The target is a BLUF domain-containing protein from an unclassified Sphingomonas, possibly one domain of a longer chain.

Target sequence: MIRSIFYVSVSTLVLPVEESRVHDIVDWSRRWNADVGVTGALMFTEKHFAQVIEGPLPAIAELMGKIRRDPRHTRIDVILDRSIRHRQFAGWTMAYSGPEDFIEAQLAPLAPDRPAADRAAAAHALIAVMQDLSGLGTV

Starting nanobody (VHH) sequence: EVQLVESGGGLVQPGGSLRLSCAASGGTFSKLVLGWFRQAPGKEREFVAAISVRSEVIAYADSVKGRFTISADNSKNTAYLQMNSLKPEDTAVYYCAKIGLYRRDDWGQGTLVTVSS

Backbone model:
């Protein structure tokens, strides 16, 4: 019933000049996701986005279409694409905006040349951190 | 609001060890994601290590992997950074901070670590 997708991508934003474009992403996402029943969290650094989204399959499919066409990032790498029984987030928010090093340390185990099971385990660990950072984690 | 106080810095020889402490008060320690950062003279502040206290997920900067260990003790509301095999390039003021949405002026005084060559 609930579709859950975790992806990472490379930001195309030039900081600090385009920092307001991140605020635009967050503002739009908060409103749209609430309307269609999408929950999750976004992380942003100077170089990367990482996001988990969960919700009804039609909403997630439409949102992923928008995400893939968004020029504010490129090289989108979907690490988890699963059906889950229970939401991991109570709402949608930006959980992290800050130094690249923190995200890079969490992203290294997700590299495309790693075994799929290792990449999945790393993604689940990062989702747990996103739950903690957001304050929106469910049990 | 959580208040964080760093301690444990000092002067040490290359190859030596120090343990830094980050004592938390005024919040729920078990819900924190805490990080250590450092700033050397004339350089930008950089990430060192982080721990999610509840989930126990840990991250390290590449420059400190294998030498530094971050941990947390819920009974003492304190996070620790064990620094082994110290090098002159580890010389910096070390800061503990709550991980999240960063603001430039939310940093404490930090604790100075000097590794003399």
């Amino acid at each position: 019933m609930i579709r859950s997708i975790f992806y990472v991508s490379v930001s195309t934003l030039v900081l600090p000049v385009e920092e307001s474009r991140v605020h635009d992403i967050v503002d739009w996402s908060r409103r749209w996701n609430a309307d269609v029943g999408v929950t999750g969290a976004l992380m942003f650094t100077e170089k990367h986005f990482a996001q988990v989204i969960e919700g009804p399959l039609p909403a997630i499919a439409e949102l992923m279409g928008k995400i893939r066409r968004d020029p504010r990032h490129t090289r989108i790498d979907v690490i988890l694409d699963r059906s889950i029984r229970h939401r991991q987030f109570a709402g949608w928010t930006m959980a992290y905006s800050g130094p690249e090093d923190f995200i890079e340390a969490q992203l290294a185990p997700l590299a495309p040349d790693r075994p799929a099971a290792d990449r999945a385990a790393a993604a689940h660990a990062l989702i747990a951190v996103m739950q903690d950072l957001s304050g929106l984690g469910t049990v | 609001e959580v208040q964080l106080v760093e301690s444990g810095g000092g002067l040490v020889q290359p190859g030596g060890s120090l343990r830094l402490s980050c004592a938390a008060s005024g919040g729920t320690f078990s819900k924190l994601v805490l990080g250590w950062f450092r700033q050397a003279p004339g350089k930008e502040r950089e990430f060192v290590a982080a721990i999610s206290v509840r989930s126990e997920v840990i991250a390290y900067a590449d420059s400190v992997k294998g030498r530094f260990t971050i941990s947390a003790d819920n009974s003492k509301n304190t996070a620790y950074l064990q620094m082994n095999s110290l090098k002159p390039e580890d010389t910096a003021v070390y800061y503990c901070a709550k991980i999240g949405l960063y603001r430039r002026d939310d940093w404490g005084q930090g604790t100075l670590v000097t590794v003399s060559s």

The site comprises an extended stretch of the target from M94 to P99 and two helical segments, one bearing D101, F102, A105 and Q106, the other A125, A128, V129, D132 and L133. Numbering is sequential along each chain and follows no antibody scheme. Every swap is made in the binder and compared with the current lead, initially the starting nanobody. All structures and outcomes here come from structure prediction, and none is a laboratory measurement.

## Variant 1: I58T

The CDR2 swap I58T is predicted to diminish binding sharply. Isoleucine only grazes target Q106, yet with the smaller, more polar threonine the binder has no reliable placement. So marginal a contact does not explain the loss.

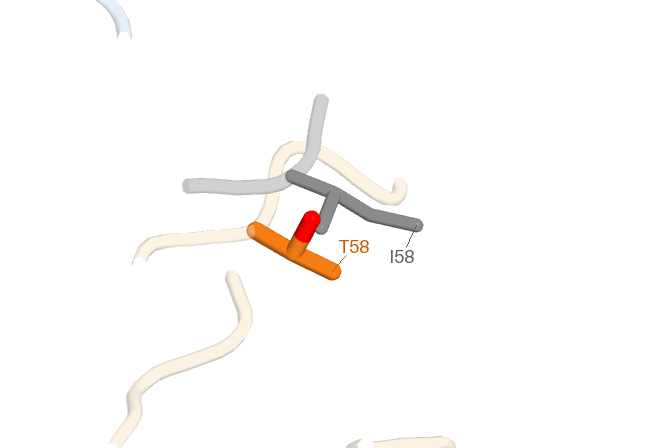
Close-up of I58T, with no target residue near enough to draw; in all close-ups the old side chain is gray, the new one orange and target residues blue. Throughout, dashed lines are the polar contacts of just the one model drawn; the text follows the consensus of the predictions, so the two can differ.

## Variant 2: L101Y

With L101Y in CDR3, the nanobody is predicted to bind more weakly. Leucine lies against target M94, Y96 and S97, whereas the tyrosine variant has an uncertain position. The larger, rigid ring may fit this surface poorly.

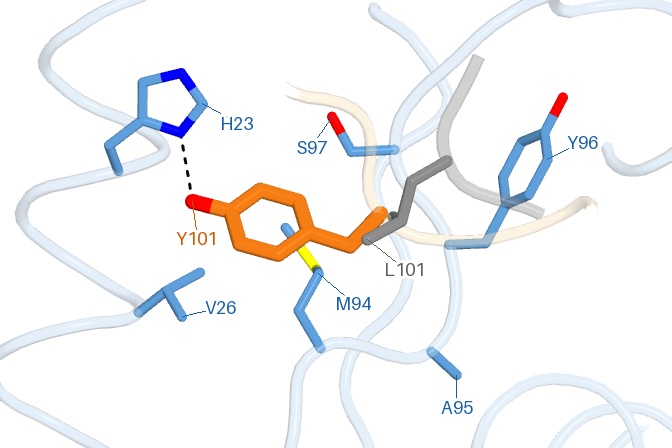
L101Y with target H23, V26, M94, A95, Y96 and S97.

## Variant 3: Y102N

Y102N, also in CDR3, leaves predicted binding essentially unchanged. Tyrosine rests on target G98 and P99 and shares a backbone hydrogen bond with S97, while asparagine only brushes S97. The ring appears dispensable, but the swap is not carried forward.

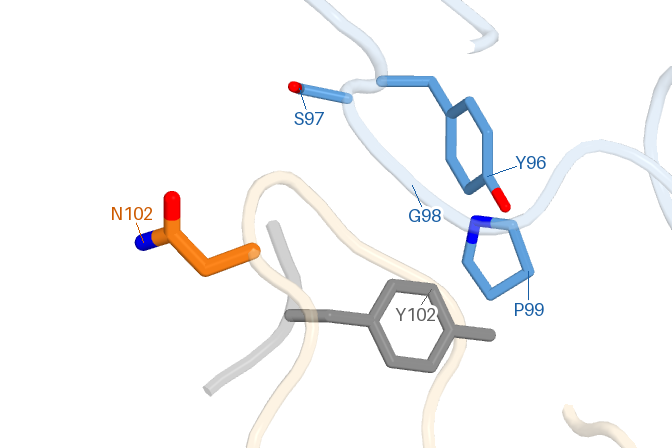
Y102N with target Y96, S97, G98 and P99.

## Variant 4: R54Y

The CDR2 variant R54Y is predicted to bind far more weakly. Arginine lies against target D132 and forms a salt bridge with it, and with tyrosine no dependable complex emerges. A neutral ring cannot replace that charge pairing, which probably helps anchor the loop.

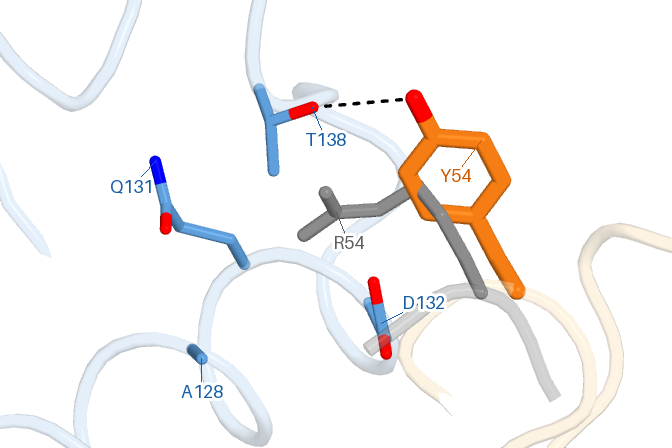
R54Y with target A128, Q131, D132 and T138.

## Variant 5: V57L

V57L in CDR2 is predicted to boost binding substantially. Valine touches target A125 and V129; leucine keeps A125 and reaches F102 and Q106 instead of V129. Its extra length plausibly lets it bridge the two helices with nonpolar contact.

Elsewhere, binder K31 meets target D132, binder F47 leaves target F102, and binder S52 and S55 lose their hydrogen bonds to target D132. This variant becomes the current lead.

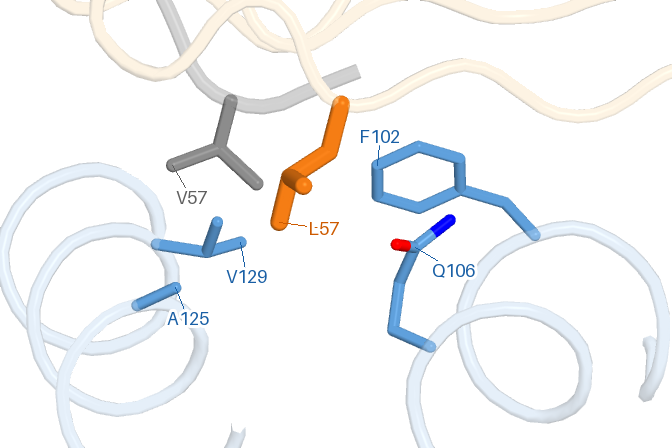
V57L with target F102, Q106, A125 and V129.

## Variant 6: A59I

A large drop in predicted binding follows A59I in CDR2. Alanine's methyl group sits against target F102, and the isoleucine variant cannot be placed with confidence. There may be too little room here for a larger side chain.

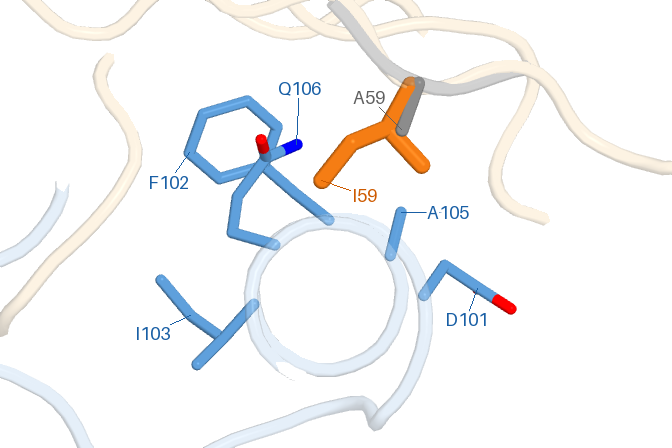
A59I, with the variant laid onto the earlier design's pose, beside target D101, F102, I103, A105 and Q106.

## Variant 7: I99L

The CDR3 variant I99L is predicted to bind more tightly. In the current lead, isoleucine only skims target F102 and L133, whereas leucine settles against F102. Binder F37 also gains contact with target P99, and binder Y102 with target S97. The two side chains are isomers, so moving the branch away from the backbone probably improves the fit. I99L joins V57L in the current lead.

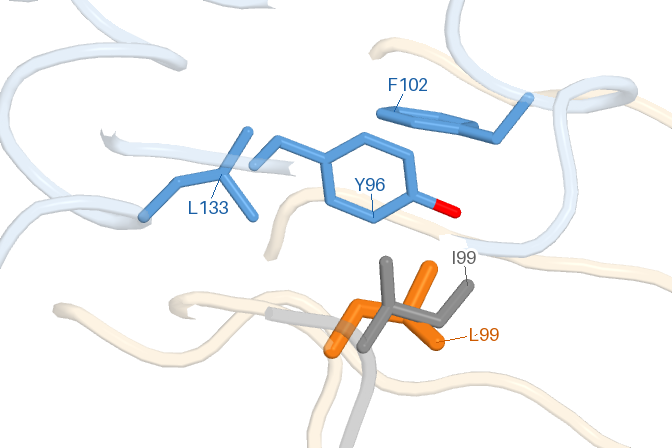
I99L with target Y96, F102 and L133.

## Variant 8: G100W

G100W in CDR3 is predicted to diminish binding. Glycine lightly touches target A95, Y96, S97 and L133. Tryptophan finds no consistent partner, and binder F37 loses target P99. The loop may need glycine's small size or backbone flexibility to approach this stretch.

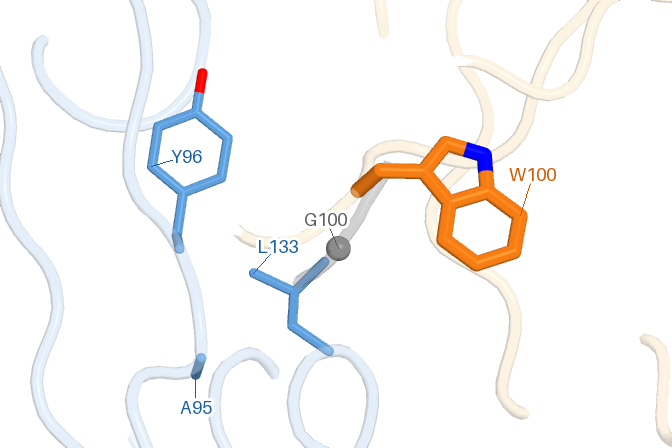
G100W with target A95, Y96 and L133.

## Variant 9: S52N

With S52N in CDR2, the binder is predicted to bind much more weakly. Serine now makes only faint contact with target F102, V129 and D132, and asparagine leaves the binding position unresolved. Those faint contacts offer no clear explanation.

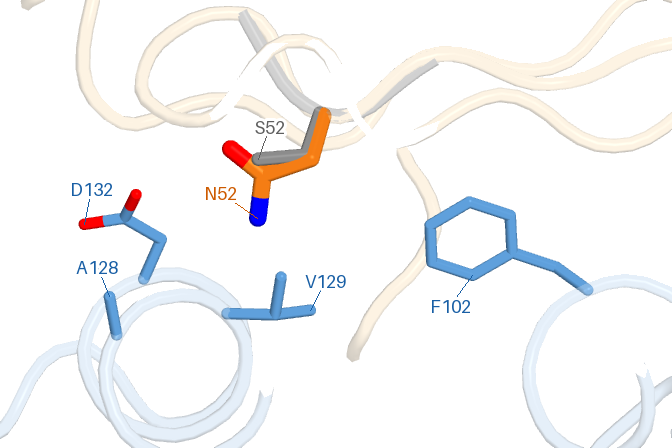
S52N, with the variant laid onto the earlier design's pose, beside target F102, A128, V129 and D132.

## Variant 10: G100L

The swap G100L is predicted to diminish binding greatly. Of glycine's light contacts, leucine retains only those with target A95 and Y96. Binder L101 gains a backbone hydrogen bond with target S97, while binder Y102 stops resting against it. As with tryptophan, added bulk seems to disturb the loop without burying useful surface.

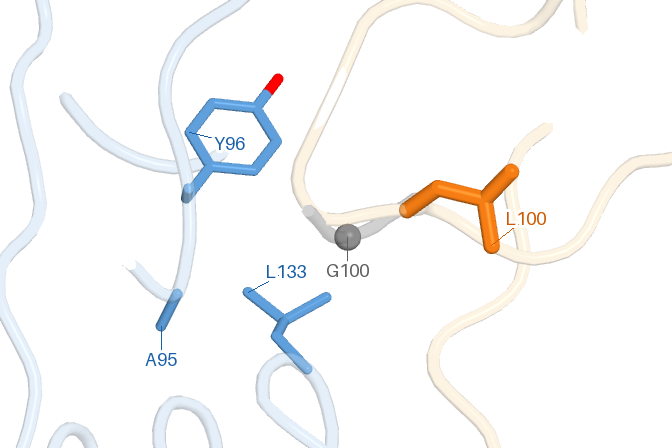
G100L with target A95, Y96 and L133.

## Variant 11: S52H

S52H is predicted to boost binding. Where serine hardly reaches the target, histidine lies against V129 and D132 and hydrogen-bonds to D132, although binder L99 eases away from target F102. A polar ring may suit this mixed surface because it offers both a hydrogen bond and a broad flat face, which asparagine's small amide cannot match. The current lead now carries V57L, I99L and S52H.

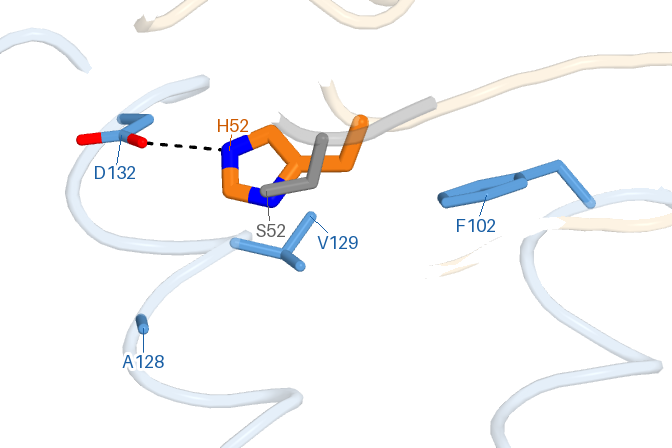
S52H with target F102, A128, V129 and D132.

## Variant 12: H52Y

The H52Y variant is predicted to bind about as tightly as the current lead. Tyrosine preserves histidine's interactions with target V129 and D132, adding contact with F102 and a hydrogen bond to the A128 backbone. The additions bring no net gain, suggesting that either polar ring suffices. Histidine stays.

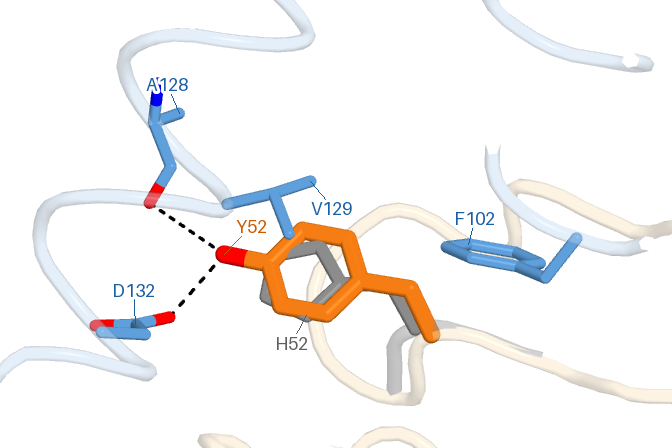
H52Y with target F102, A128, V129 and D132.

## Variant 13: L101D

L101D makes little difference to predicted binding. Leucine covers target M94, A95 and Y96, while aspartate has no stable contact. Binder V33 loses target L133, binder F37 loses target P99, and binder G100 loses the backbone hydrogen bond it now makes with target S97.

In exchange, binder L99 meets target Y96, E100 and L133, which may compensate. Leucine is retained, though its contacts appear replaceable.

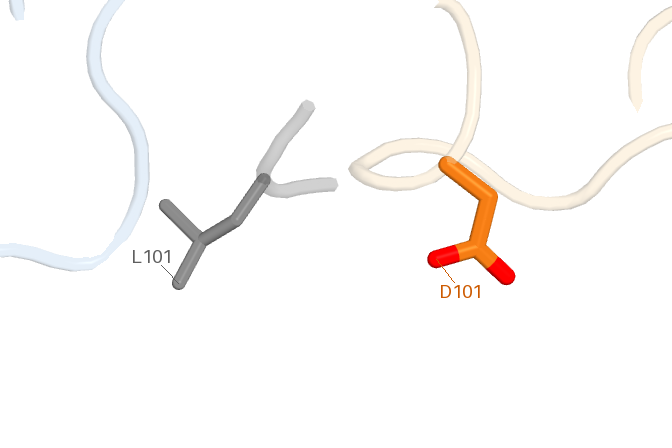
L101D, with the old binder laid onto the new pose and no target residue near enough to draw.

## Variant 14: L99V

With L99V, the nanobody is predicted to bind more weakly. Leucine here lightly touches target Y96, F102 and L133, and valine makes firmer contact, but with Y96 alone. Valine, like isoleucine, branches next to the backbone, a shape that may suit this position less well.

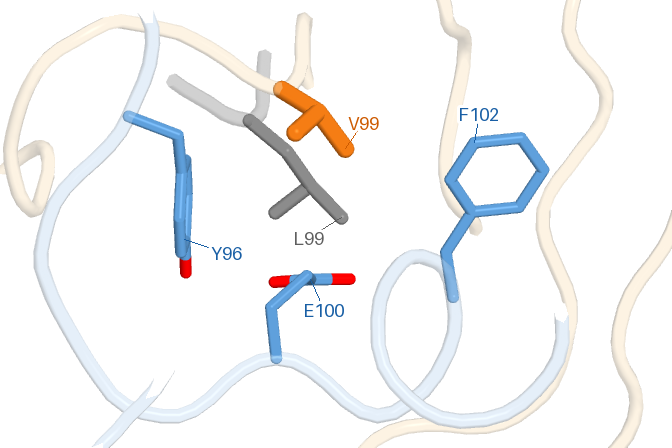
L99V with target Y96, E100 and F102.

## Variant 15: G100K

Predicted binding weakens with G100K. Lysine touches target A95 and hydrogen-bonds to the L133 backbone, and binder R54 gains close contact with target D132. However, glycine's backbone hydrogen bond with target S97 disappears, again suggesting that a side chain upsets the loop's approach.

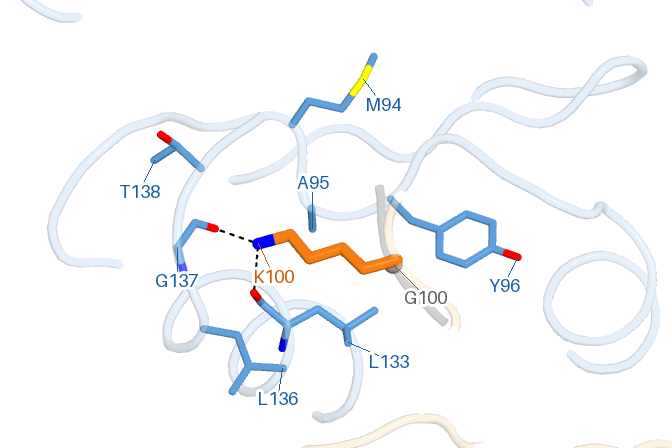
G100K with target M94, A95, Y96, L133, L136, G137 and T138.

## Variant 16: A59F

A59F is predicted to diminish binding markedly. Phenylalanine extends alanine's contact with target F102 to A105 and Q106, and binder F47 and L99 also reach target F102. Meanwhile, binder L57 loses target F102, binder F37 loses target P99, and the backbone bond between binder G100 and target S97 breaks. Together with A59I, this suggests that bulk here displaces the rest of the interface.

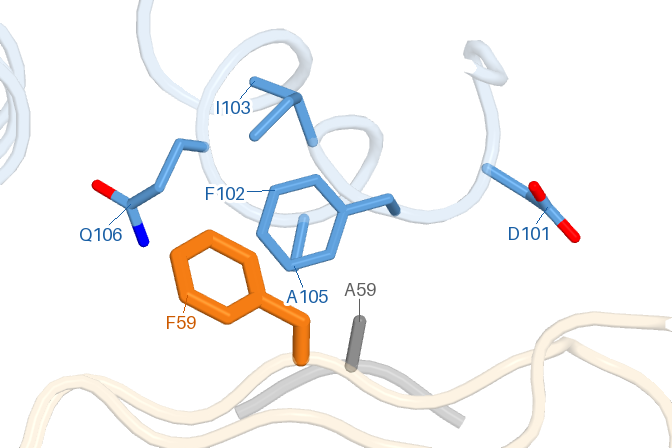
A59F with target D101, F102, I103, A105 and Q106.

## Variant 17: A50L

The CDR2 swap A50L has no appreciable effect on predicted binding. Both residues rest against target F102. Binder H52 and R54 gain contact with target A128, and R54 hydrogen-bonds to target Q131, but binder F37 loses target P99 and binder G100 loses its bond to target S97. These changes may cancel, and alanine is kept.

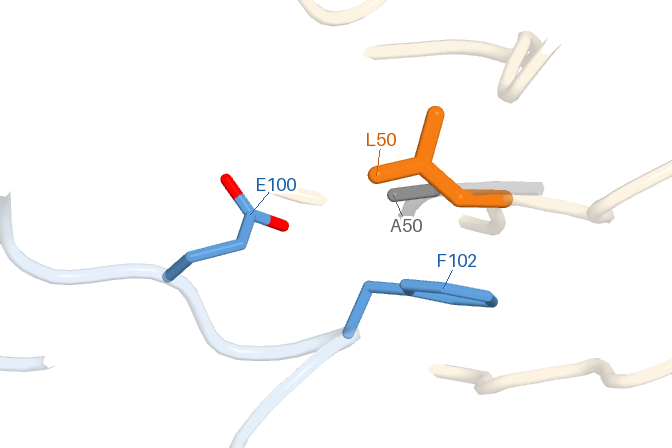
A50L with target E100 and F102.

## Variant 18: G100F

The G100F variant is predicted to bind more weakly. Phenylalanine and binder K31 both reach target L136, and binder R54 moves against target D132. As with lysine, the new contacts apparently fail to repay the loss of glycine's backbone hydrogen bond with target S97.

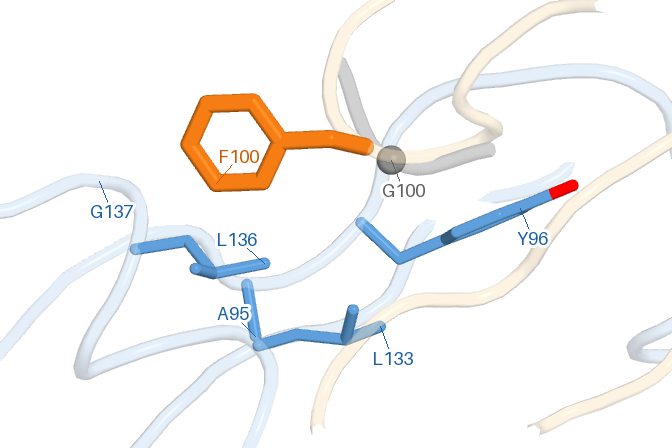
G100F with target A95, Y96, L133, L136 and G137.

## Final design

The best design overall combines S52H, V57L and I99L. It is predicted to bind much more tightly than the starting nanobody, and its interface is modelled with confidence.

Final sequence: EVQLVESGGGLVQPGGSLRLSCAASGGTFSKLVLGWFRQAPGKEREFVAAIHVRSELIAYADSVKGRFTISADNSKNTAYLQMNSLKPEDTAVYYCAKLGLYRRDDWGQGTLVTVSS

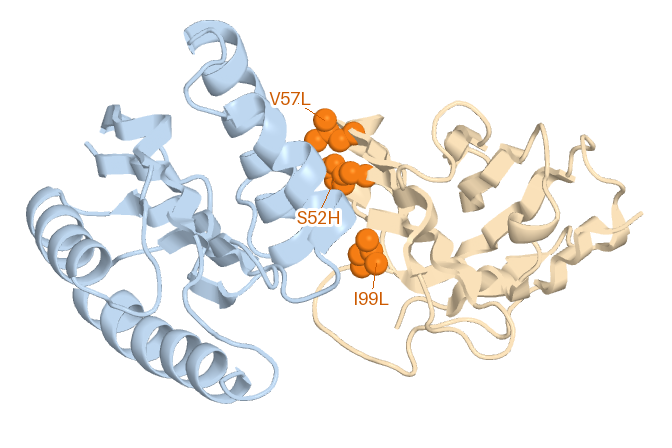
The whole final complex, with the target pale blue, the binder pale orange and side chains that differ from the start as orange spheres.

## What the predictions favor

Target F102 is the nonpolar center of the site, surrounded by binder V33, A50, L57 and A59. The predictions favor leucine at binder position 57 to span the helices and a small residue at 59, where isoleucine and phenylalanine are both costly. Position 50 tolerates leucine. Binder I58, whose backbone hydrogen-bonds to target Q106 in the final design, fares far better than threonine.

Target D132 is the polar anchor. It favors a salt-bridging arginine over tyrosine at binder position 54, and a hydrogen-bonding ring, histidine or tyrosine, over serine or asparagine at 52.

In CDR3, the predictions favor leucine over isoleucine or valine at 99 and glycine at 100, where every replacement tried is worse. Binder G100 and Y102 hold target S97 through backbone hydrogen bonds. The side chains at 101 and 102 matter less, although tyrosine at 101 is disfavored. Above all, the predictions argue against bulk at 59 and 100, even when it creates new contacts.